# Fitting a nanobody to the side of a fish galectin

The surface this nanobody covers is a run of strands and adjoining loops on a galectin from Channa argus, possibly one domain of the full protein. It mixes greasy patches with charged side chains and exposed backbone.

Target sequence: MLKTTFRAGQTLTIGGVPTLKAEDFSVNICTDDNNIALHVNPRFQYHDDKKKVVFNSCQGGSWEQEIREGEFPFFHGTEFKIVIKFNGKDFVVTFSDGTNVVFLNRIGLEEYPFINIHGDCSITSFNIV

Starting nanobody: QVQLQESGGGLVQAGGSLRLSCAASGSISNIVFMGWYRQAPGKEREQVAGILFDGYTHYADSVKGRFTISRDNDTVYLQMNSLKPEDTAVYYCAALVYTEGGRLSPEKYWGQGTQVTVSS

Predicted structure:
Amino acid sequence: MLKTTFRAGQTLTIGGVPTLKAEDFSVNICTDDNNIALHVNPRFQYHDDKKKVVFNSCQGGSWEQEIREGEFPFFHGTEFKIVIKFNGKDFVVTFSDGTNVVFLNRIGLEEYPFINIHGDCSITSFNIV
Amino acid sequence: QVQLQESGGGLVQAGGSLRLSCAASGSISNIVFMGWYRQAPGKEREQVAGILFDGYTHYADSVKGRFTISRDNDTVYLQMNSLKPEDTAVYYCAALVYTEGGRLSPEKYWGQGTQVTVSS
Repeated sequence: MLKTTFRAGQTLTIGGVPTLKAEDFSVNICTDDNNIALHVNPRFQYHDDKKKVVFNSCQGGSWEQEIREGEFPFFHGTEFKIVIKFNGKDFVVTFSDGTNVVFLNRIGLEEYPFINIHGDCSITSFNIV
Repeated sequence: QVQLQESGGGLVQAGGSLRLSCAASGSISNIVFMGWYRQAPGKEREQVAGILFDGYTHYADSVKGRFTISRDNDTVYLQMNSLKPEDTAVYYCAALVYTEGGRLSPEKYWGQGTQVTVSS
């Protein structure tokens, strides 16, 4: 868990490498573990999902409506980039190959104090501008 | 609005090299990604290479080790070495641009394309 405030107007760039046997991982923009404004979840294999990126939010410990748009530009053992522009009203998530998804800021805060990365990847770079 | 102009295409023998250029103009400060794509007759357009605003590069497996994407200010280049007849296609530049006002999906802009022909 990274204690780093992410504010409207900023762009976060995360580089990472999924492990060789990775099943899934997630990048989370949150106020705490129960309140997640943006959950970006690449799933190599997760229940019935194969090579799917799932987006969601969580409020008060309850997950909300999933978004399952876009391609799956992730590979085991290969570095990826996830670029997140926070517009205040939306997050614009762009992946290494330029594919992108827009996700509504459902919680509606102008800043989030924690960036949390879970699952089967190691982080190689982290930058906010 | 962003405008993209490709140049550098042409006819080349197998094993040869070409360098494509894509000059971006207009509202270019919000470009998050630029990429090269190609379309051969009767085939779907495919991504060849891309570069993120921070310099991170991405390549299709079919061109790794032979092609290099780079960026210098508002111009993106594709250096193509060890060209093969199967690289023959119209090559397009594209840019992904954050929209003004901060509410909307990024916009994708395309160039008009440049022909690359590789003869055996």

All structures and changes in binding here come from computation, not from laboratory measurement. Residues are numbered sequentially along each chain, without an antibody numbering scheme. Each round applies several swaps to the incumbent, the best design so far, so a single swap can rarely take the credit or blame.

## Where CDR1 and CDR2 meet the target

What happens with Phe33Gly + Leu96Ser? Computed binding goes down sharply, and the model cannot place the variant reliably. The binder's Phe33, in CDR1, rests on target Asp97 and Gly98, while its Leu96, in CDR3, touches target Asn100. Glycine has no side chain and serine only a small polar one, so the pair probably strips away needed contact surface.

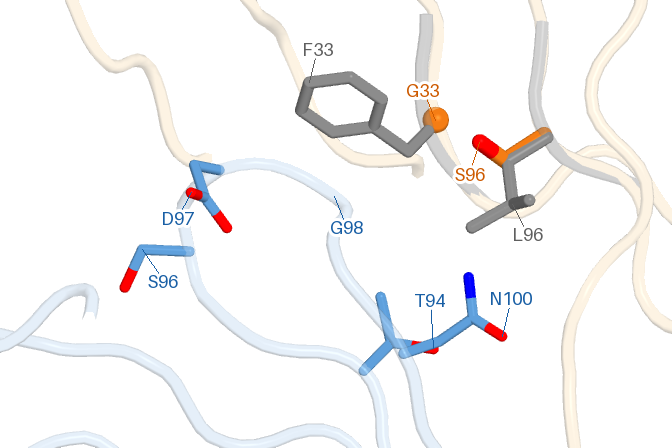
Phe33Gly + Leu96Ser overlaid on the incumbent's pose near target Asp97, Gly98 and Asn100, with old side chains gray, new ones orange and target residues blue. Throughout, dashed lines are the polar contacts of just the one model drawn; a bond that most other predictions lack is treated as absent in the text.

How does Tyr56Glu + Gly102Thr fare? It scores far below the incumbent, with no dependable pose. Tyr56 in CDR2 lies against target Glu79 and Lys81 and hydrogen-bonds to the Glu79 backbone. Glutamate gives up the ring and may bring like charges together. The binder's Gly102 has no steady contact, though replacing a glycine can alter a loop's shape.

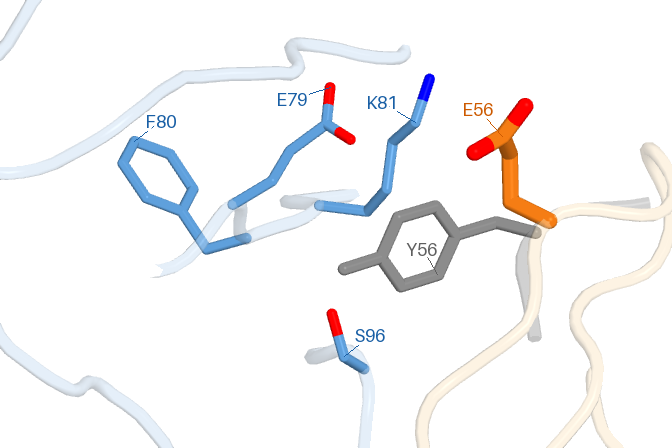
Tyr56Glu beside target Glu79, Phe80, Lys81 and Ser96.

What about Asn30Asp + Phe33Tyr + Phe53Tyr + Tyr56Phe? The set is predicted to be damaging, though it still docks. Binder Tyr33 keeps the old packing and bonds to the target's Asp97 backbone, as binder Tyr37 now does too. Tyr53 stays on target Val83 and adds a hydrogen bond to Thr13. Phe56 loses its backbone bond but also touches target Phe80 and Ser96, and position 30 remains out of contact. These contacts do not explain the decline: more hydrogen bonds need not mean a better design.

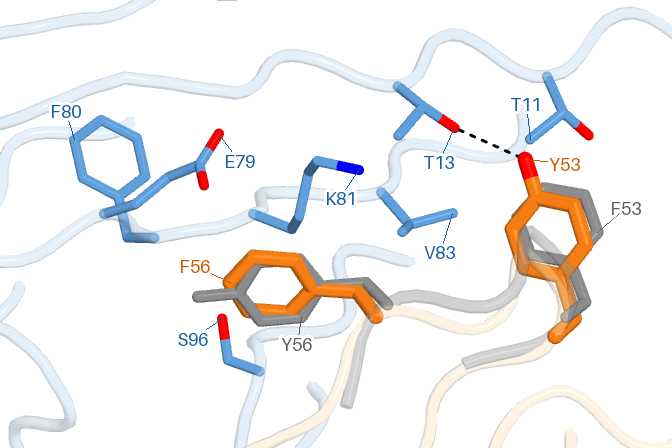
Tyr56Phe and Phe53Tyr near target Thr13, Glu79, Lys81 and Val83.

Where does Phe33Leu + Leu52Ile lead? It is expected to reduce affinity greatly, and no trustworthy complex emerges. Both swaps stay hydrophobic, but leucine lacks the flat face that Phe33 lays on target Asp97 and Gly98. Isoleucine branches closer to the backbone than the binder's Leu52, which nestles against target Lys81 and Val83. Shape may matter as much as greasiness.

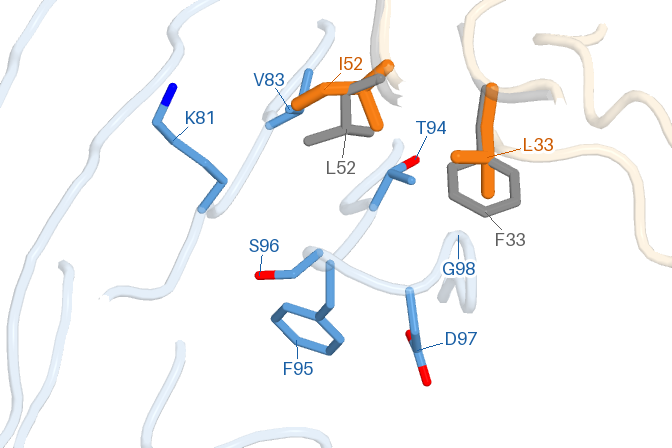
Leu52Ile and Phe33Leu overlaid on the incumbent's pose near target Lys81, Val83, Asp97 and Gly98.

## Around the target's two lysines

How does the design respond to Asp54Tyr + Tyr98Trp + Gly102Arg + Leu104Ile? Computed binding falls steeply, leaving the pose uncertain. The binder's Asp54 forms a salt bridge with target Lys81, which neutral tyrosine cannot replace. Its Tyr98 sits on target Lys85 and Val92, where tryptophan may be too bulky. Binder positions 102 and 104 have little or no contact to lose.

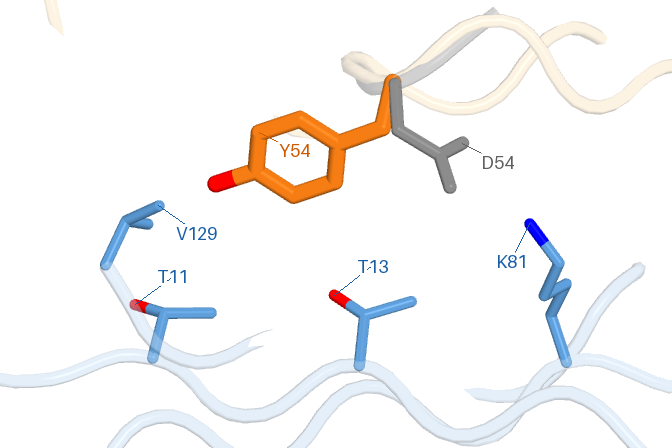
Asp54Tyr overlaid on the incumbent's pose near target Thr11, Thr13 and Lys81.

What does Leu52Tyr + Arg103Ser do? The pair is predicted to be severely damaging, and the model finds no convincing placement. The binder's Arg103 only grazes target Asn87, so suspicion falls more on position 52. A long, rigid ring may not fit where leucine meets target Lys81 and Val83.

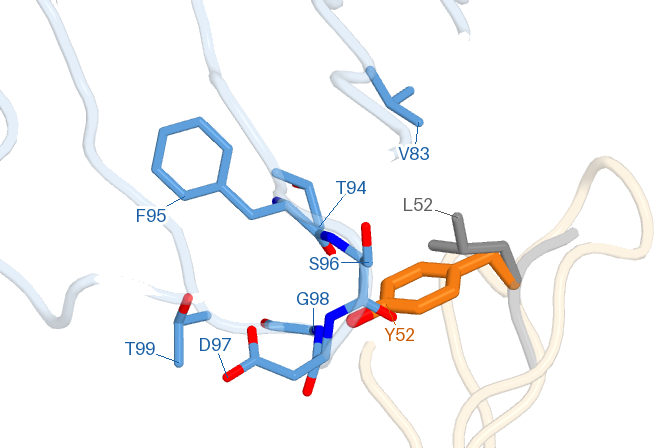
Leu52Tyr overlaid on the incumbent's pose near target Val83, Thr94 and Ser96.

And Asp54Gly + Tyr56Ser? This variant scores far below the incumbent and has no reliable pose. It removes both the charge that pairs with target Lys81 and the ring that lies against it, probably leaving CDR2 little to grip with.

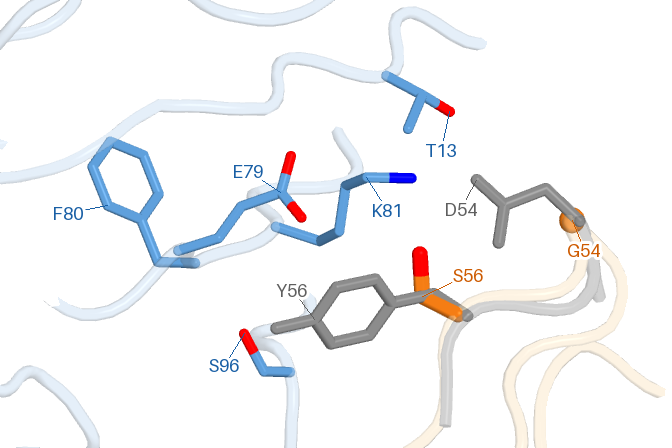
Tyr56Ser and Asp54Gly overlaid on the incumbent's pose near target Glu79 and Lys81.

What comes of Asp54Ile + Tyr56Val + Tyr98Phe + Gly102Gln? A large loss of affinity is expected, again without a settled pose. Branched hydrophobic side chains supply neither the salt bridge to target Lys81 nor a flat face beside Glu79. The binder also loses the Tyr98 hydroxyl and its noncontacting Gly102, so the cause is unclear. The starting design remains the incumbent.

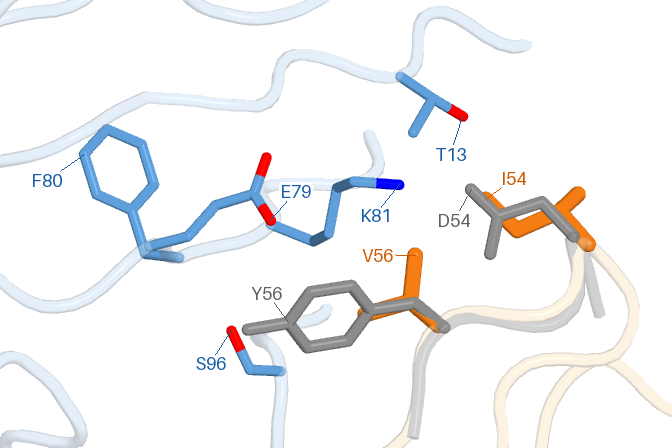
Tyr56Val and Asp54Ile overlaid on the incumbent's pose near target Glu79, Phe80 and Lys81.

## The target's Ser96 loop and nearby strands

What is the effect of His58Arg + Ser105Thr? Computed binding goes up, and this becomes the incumbent. The binder's His58 touches target Asp97, whereas the longer Arg58 also reaches Ser96, and its positive charge may suit the acidic neighborhood. In CDR3, Ser105 only brushes target Val102, while Thr105, with an extra methyl group, packs against it. Either could contribute.

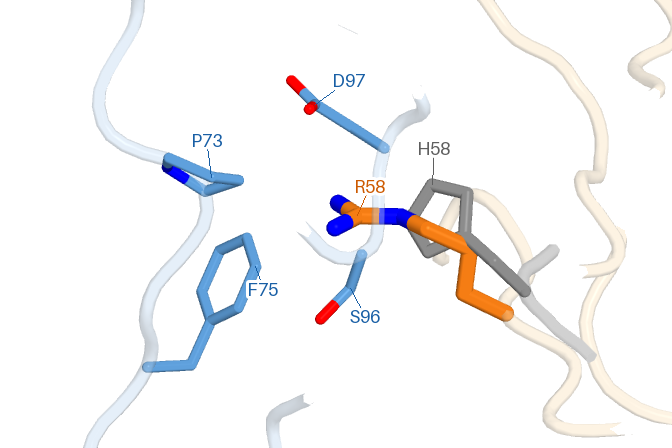
His58Arg near target Pro73, Phe75, Ser96 and Asp97.

How does Phe33Trp + Phe53Glu + Tyr56Phe + Gly101Asn compare? It is predicted to be advantageous, and all four swaps carry forward. Binder Trp33 still covers target Asp97 and Gly98, and adds a hydrogen bond to the Ser96 backbone, something its ring NH can offer. Phe56 trades the bond to target Glu79 for contact with Phe80, keeping its other packing.

Binder Glu53 lets go of target Val83, against which Leu52 packs, and binder Leu96 picks up target Thr94. Position 101 makes no steady contact before or after. Tyr56Phe has now appeared in both a losing and a winning set, which shows how much a swap's company matters.

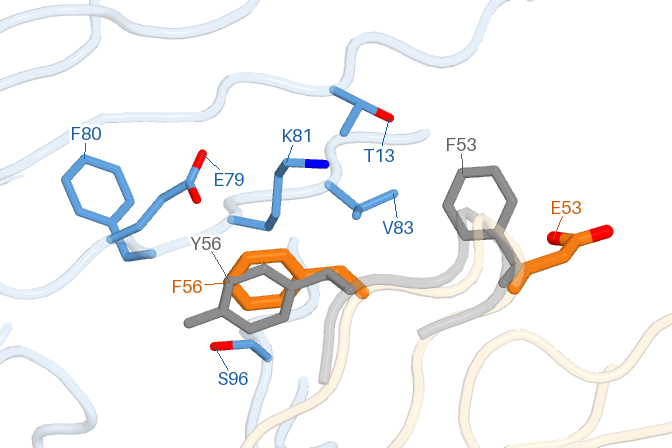
Tyr56Phe and Phe53Glu near target Glu79, Phe80, Lys81 and Val83.

What follows from Thr99Val + Pro106Ile? The pair is expected to enhance affinity and takes over as incumbent. The binder's Pro106 touches target Val92, while Ile106 spans Val92 and Asn100. Position 99 has no steady contact in either form.

Elsewhere, binder Tyr98 regains its packing on target Lys85 and Val92, binder Leu96 shifts from target Thr94 and Asn100 to Gly98, and binder Leu104 loses a backbone bond to target Asn87. The gain may therefore reflect a resettling of CDR3 as a whole.

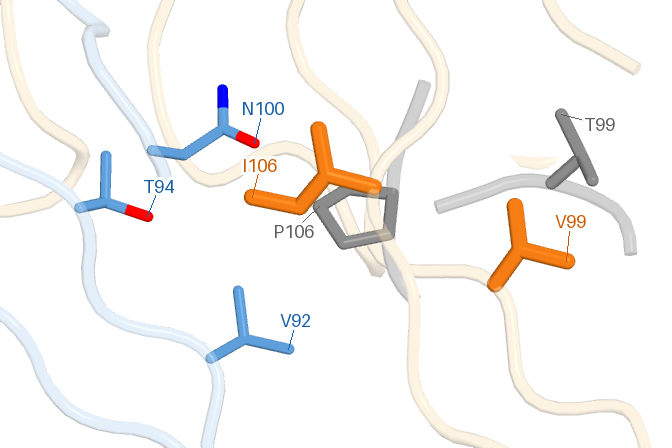
Pro106Ile and Thr99Val near target Val92, Thr94 and Asn100.

Where does Arg58Ile + Leu96Met land? It is predicted to be tolerated, scoring about level with the incumbent, which stays. By now the binder's Arg58 bonds to the target's Pro73 backbone and packs on Phe75 and Ser96, whereas Ile58 touches Ser96 and Asp97. Binder Met96 meets target Gly98 just as leucine does, and Leu52 loses touch with target Ser96. Arginine's charge and hydrogen bond appear dispensable here.

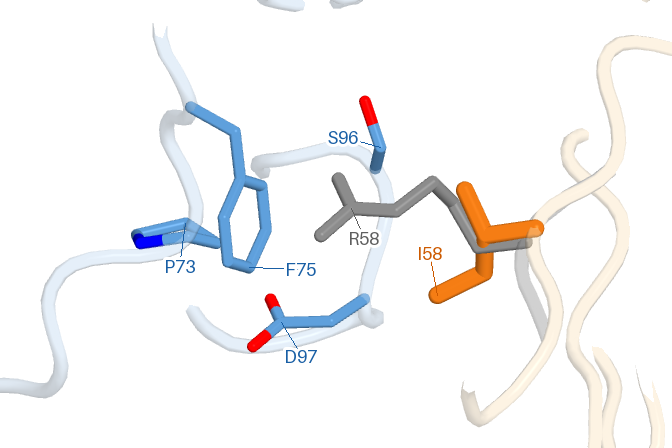
Arg58Ile near target Pro73, Phe75, Ser96 and Asp97.

What about Trp33His + Ile106Ala? Computed binding hardly moves, so the incumbent is kept. Binder His33 preserves both the bond to the target's Ser96 backbone and the packing on Asp97 and Gly98, suggesting that a smaller ring can do tryptophan's job. Ala106 only skims target Val92 and Asn100, but binder Leu96 reaches Asn100, perhaps compensating. Binder Leu52 and Glu100 lose their packing on target Ser96 and Asn87, respectively.

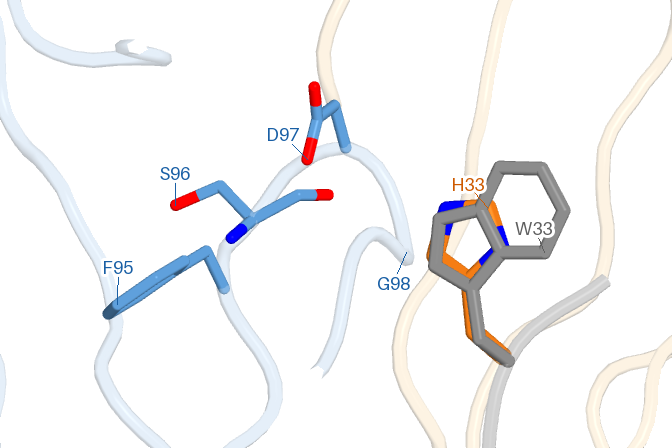
Trp33His near target Phe95, Ser96, Asp97 and Gly98.

## CDR3 along the target's Val92 strand

How does Tyr98Phe + Thr105Ser turn out? It scores far below the incumbent, although it still docks. Binder Phe98 packs on target Lys85 and Val92 as tyrosine does, and Ser105, like threonine, lightly touches target Val92 and Val102. Binder Val32 loses target Thr94, while Leu104 gains packing on target Asp90. Such modest shifts do not explain so large a drop after removing just a hydroxyl and a methyl group.

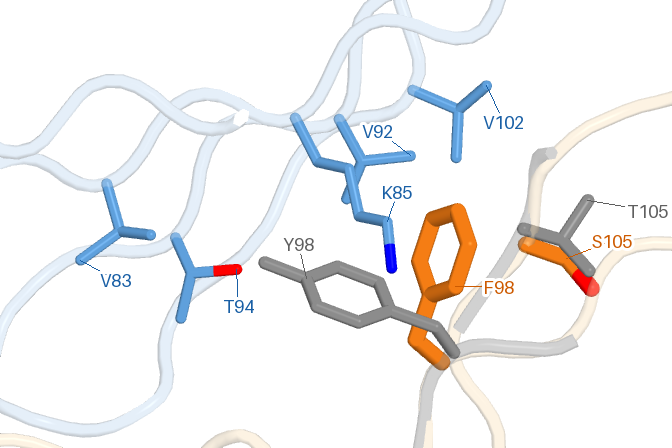
Tyr98Phe and Thr105Ser near target Lys85, Val92 and Val102.

What happens with Asp54Lys + Arg58Pro + Leu104Tyr + Thr105Leu? The set is predicted to be heavily damaging, with no credible pose. Binder Lys54 replaces the salt-bridge partner of target Lys81 with a like charge, and proline may distort the backbone at 58. The binder's Leu104 by now packs on target Lys85, Asn87 and Val92 and makes a backbone bond to Asp90, so larger side chains there and at 105 could crowd the loop.

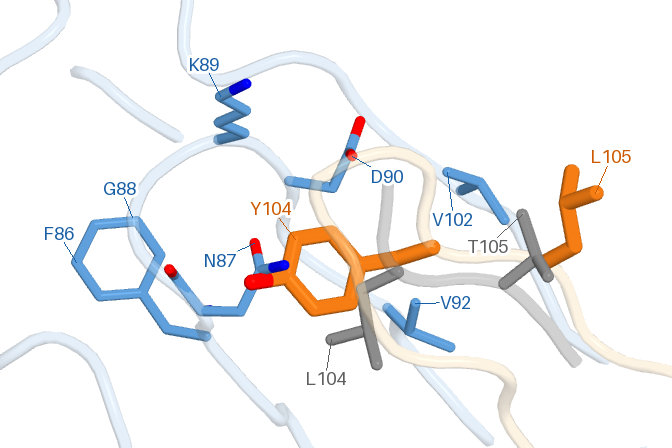
Leu104Tyr and Thr105Leu overlaid on the incumbent's pose near target Asn87, Asp90, Val92 and Val102.

## What this surface wants

The best design carries Phe33Trp + Phe53Glu + Tyr56Phe + His58Arg + Thr99Val + Gly101Asn + Ser105Thr + Pro106Ile. Its predicted binding is far above that of the start, and its interface is modelled with confidence.

Final nanobody: QVQLQESGGGLVQAGGSLRLSCAASGSISNIVWMGWYRQAPGKEREQVAGILEDGFTRYADSVKGRFTISRDNDTVYLQMNSLKPEDTAVYYCAALVYVENGRLTIEKYWGQGTQVTVSS

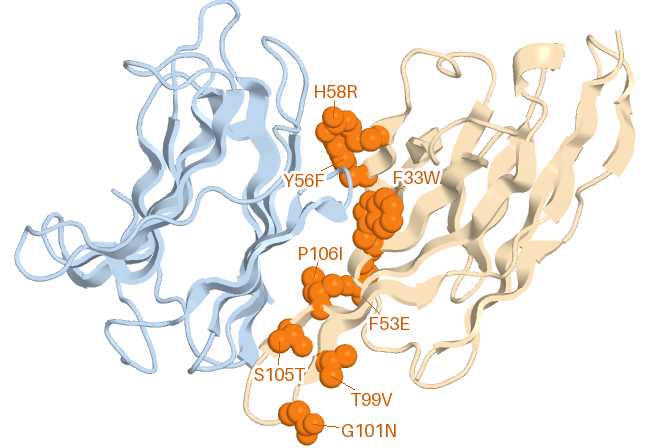
The whole final complex, with the target pale blue, the binder pale orange and side chains that differ from the start as orange spheres.

The predictions favor a ring at binder position 33 over target Asp97 and Gly98, preferably tryptophan or histidine, which can bond to the Ser96 backbone. Around target Lys81 they favor keeping the binder's Leu52, the negative charge of Asp54 and an aromatic ring at 56. Framework Gln47 supplies a hydrogen bond to the target's Asp97 backbone, though it is never varied.

In CDR3, they favor the binder's Tyr98 and Leu104 against target Lys85 and Val92, with threonine at 105. In the final model, binder Glu100 also bonds to target Asn87, and Arg103 forms a salt bridge with target Asp90. There is more freedom at binder position 58 (arginine or isoleucine), 96 (leucine or methionine) and 106 (isoleucine or alanine).

The changes to avoid, with the caution that each is tested alongside others, are removing the ring at binder position 33 or 56, losing the acid at 54, reshaping Leu52 and replacing Tyr98, even with phenylalanine.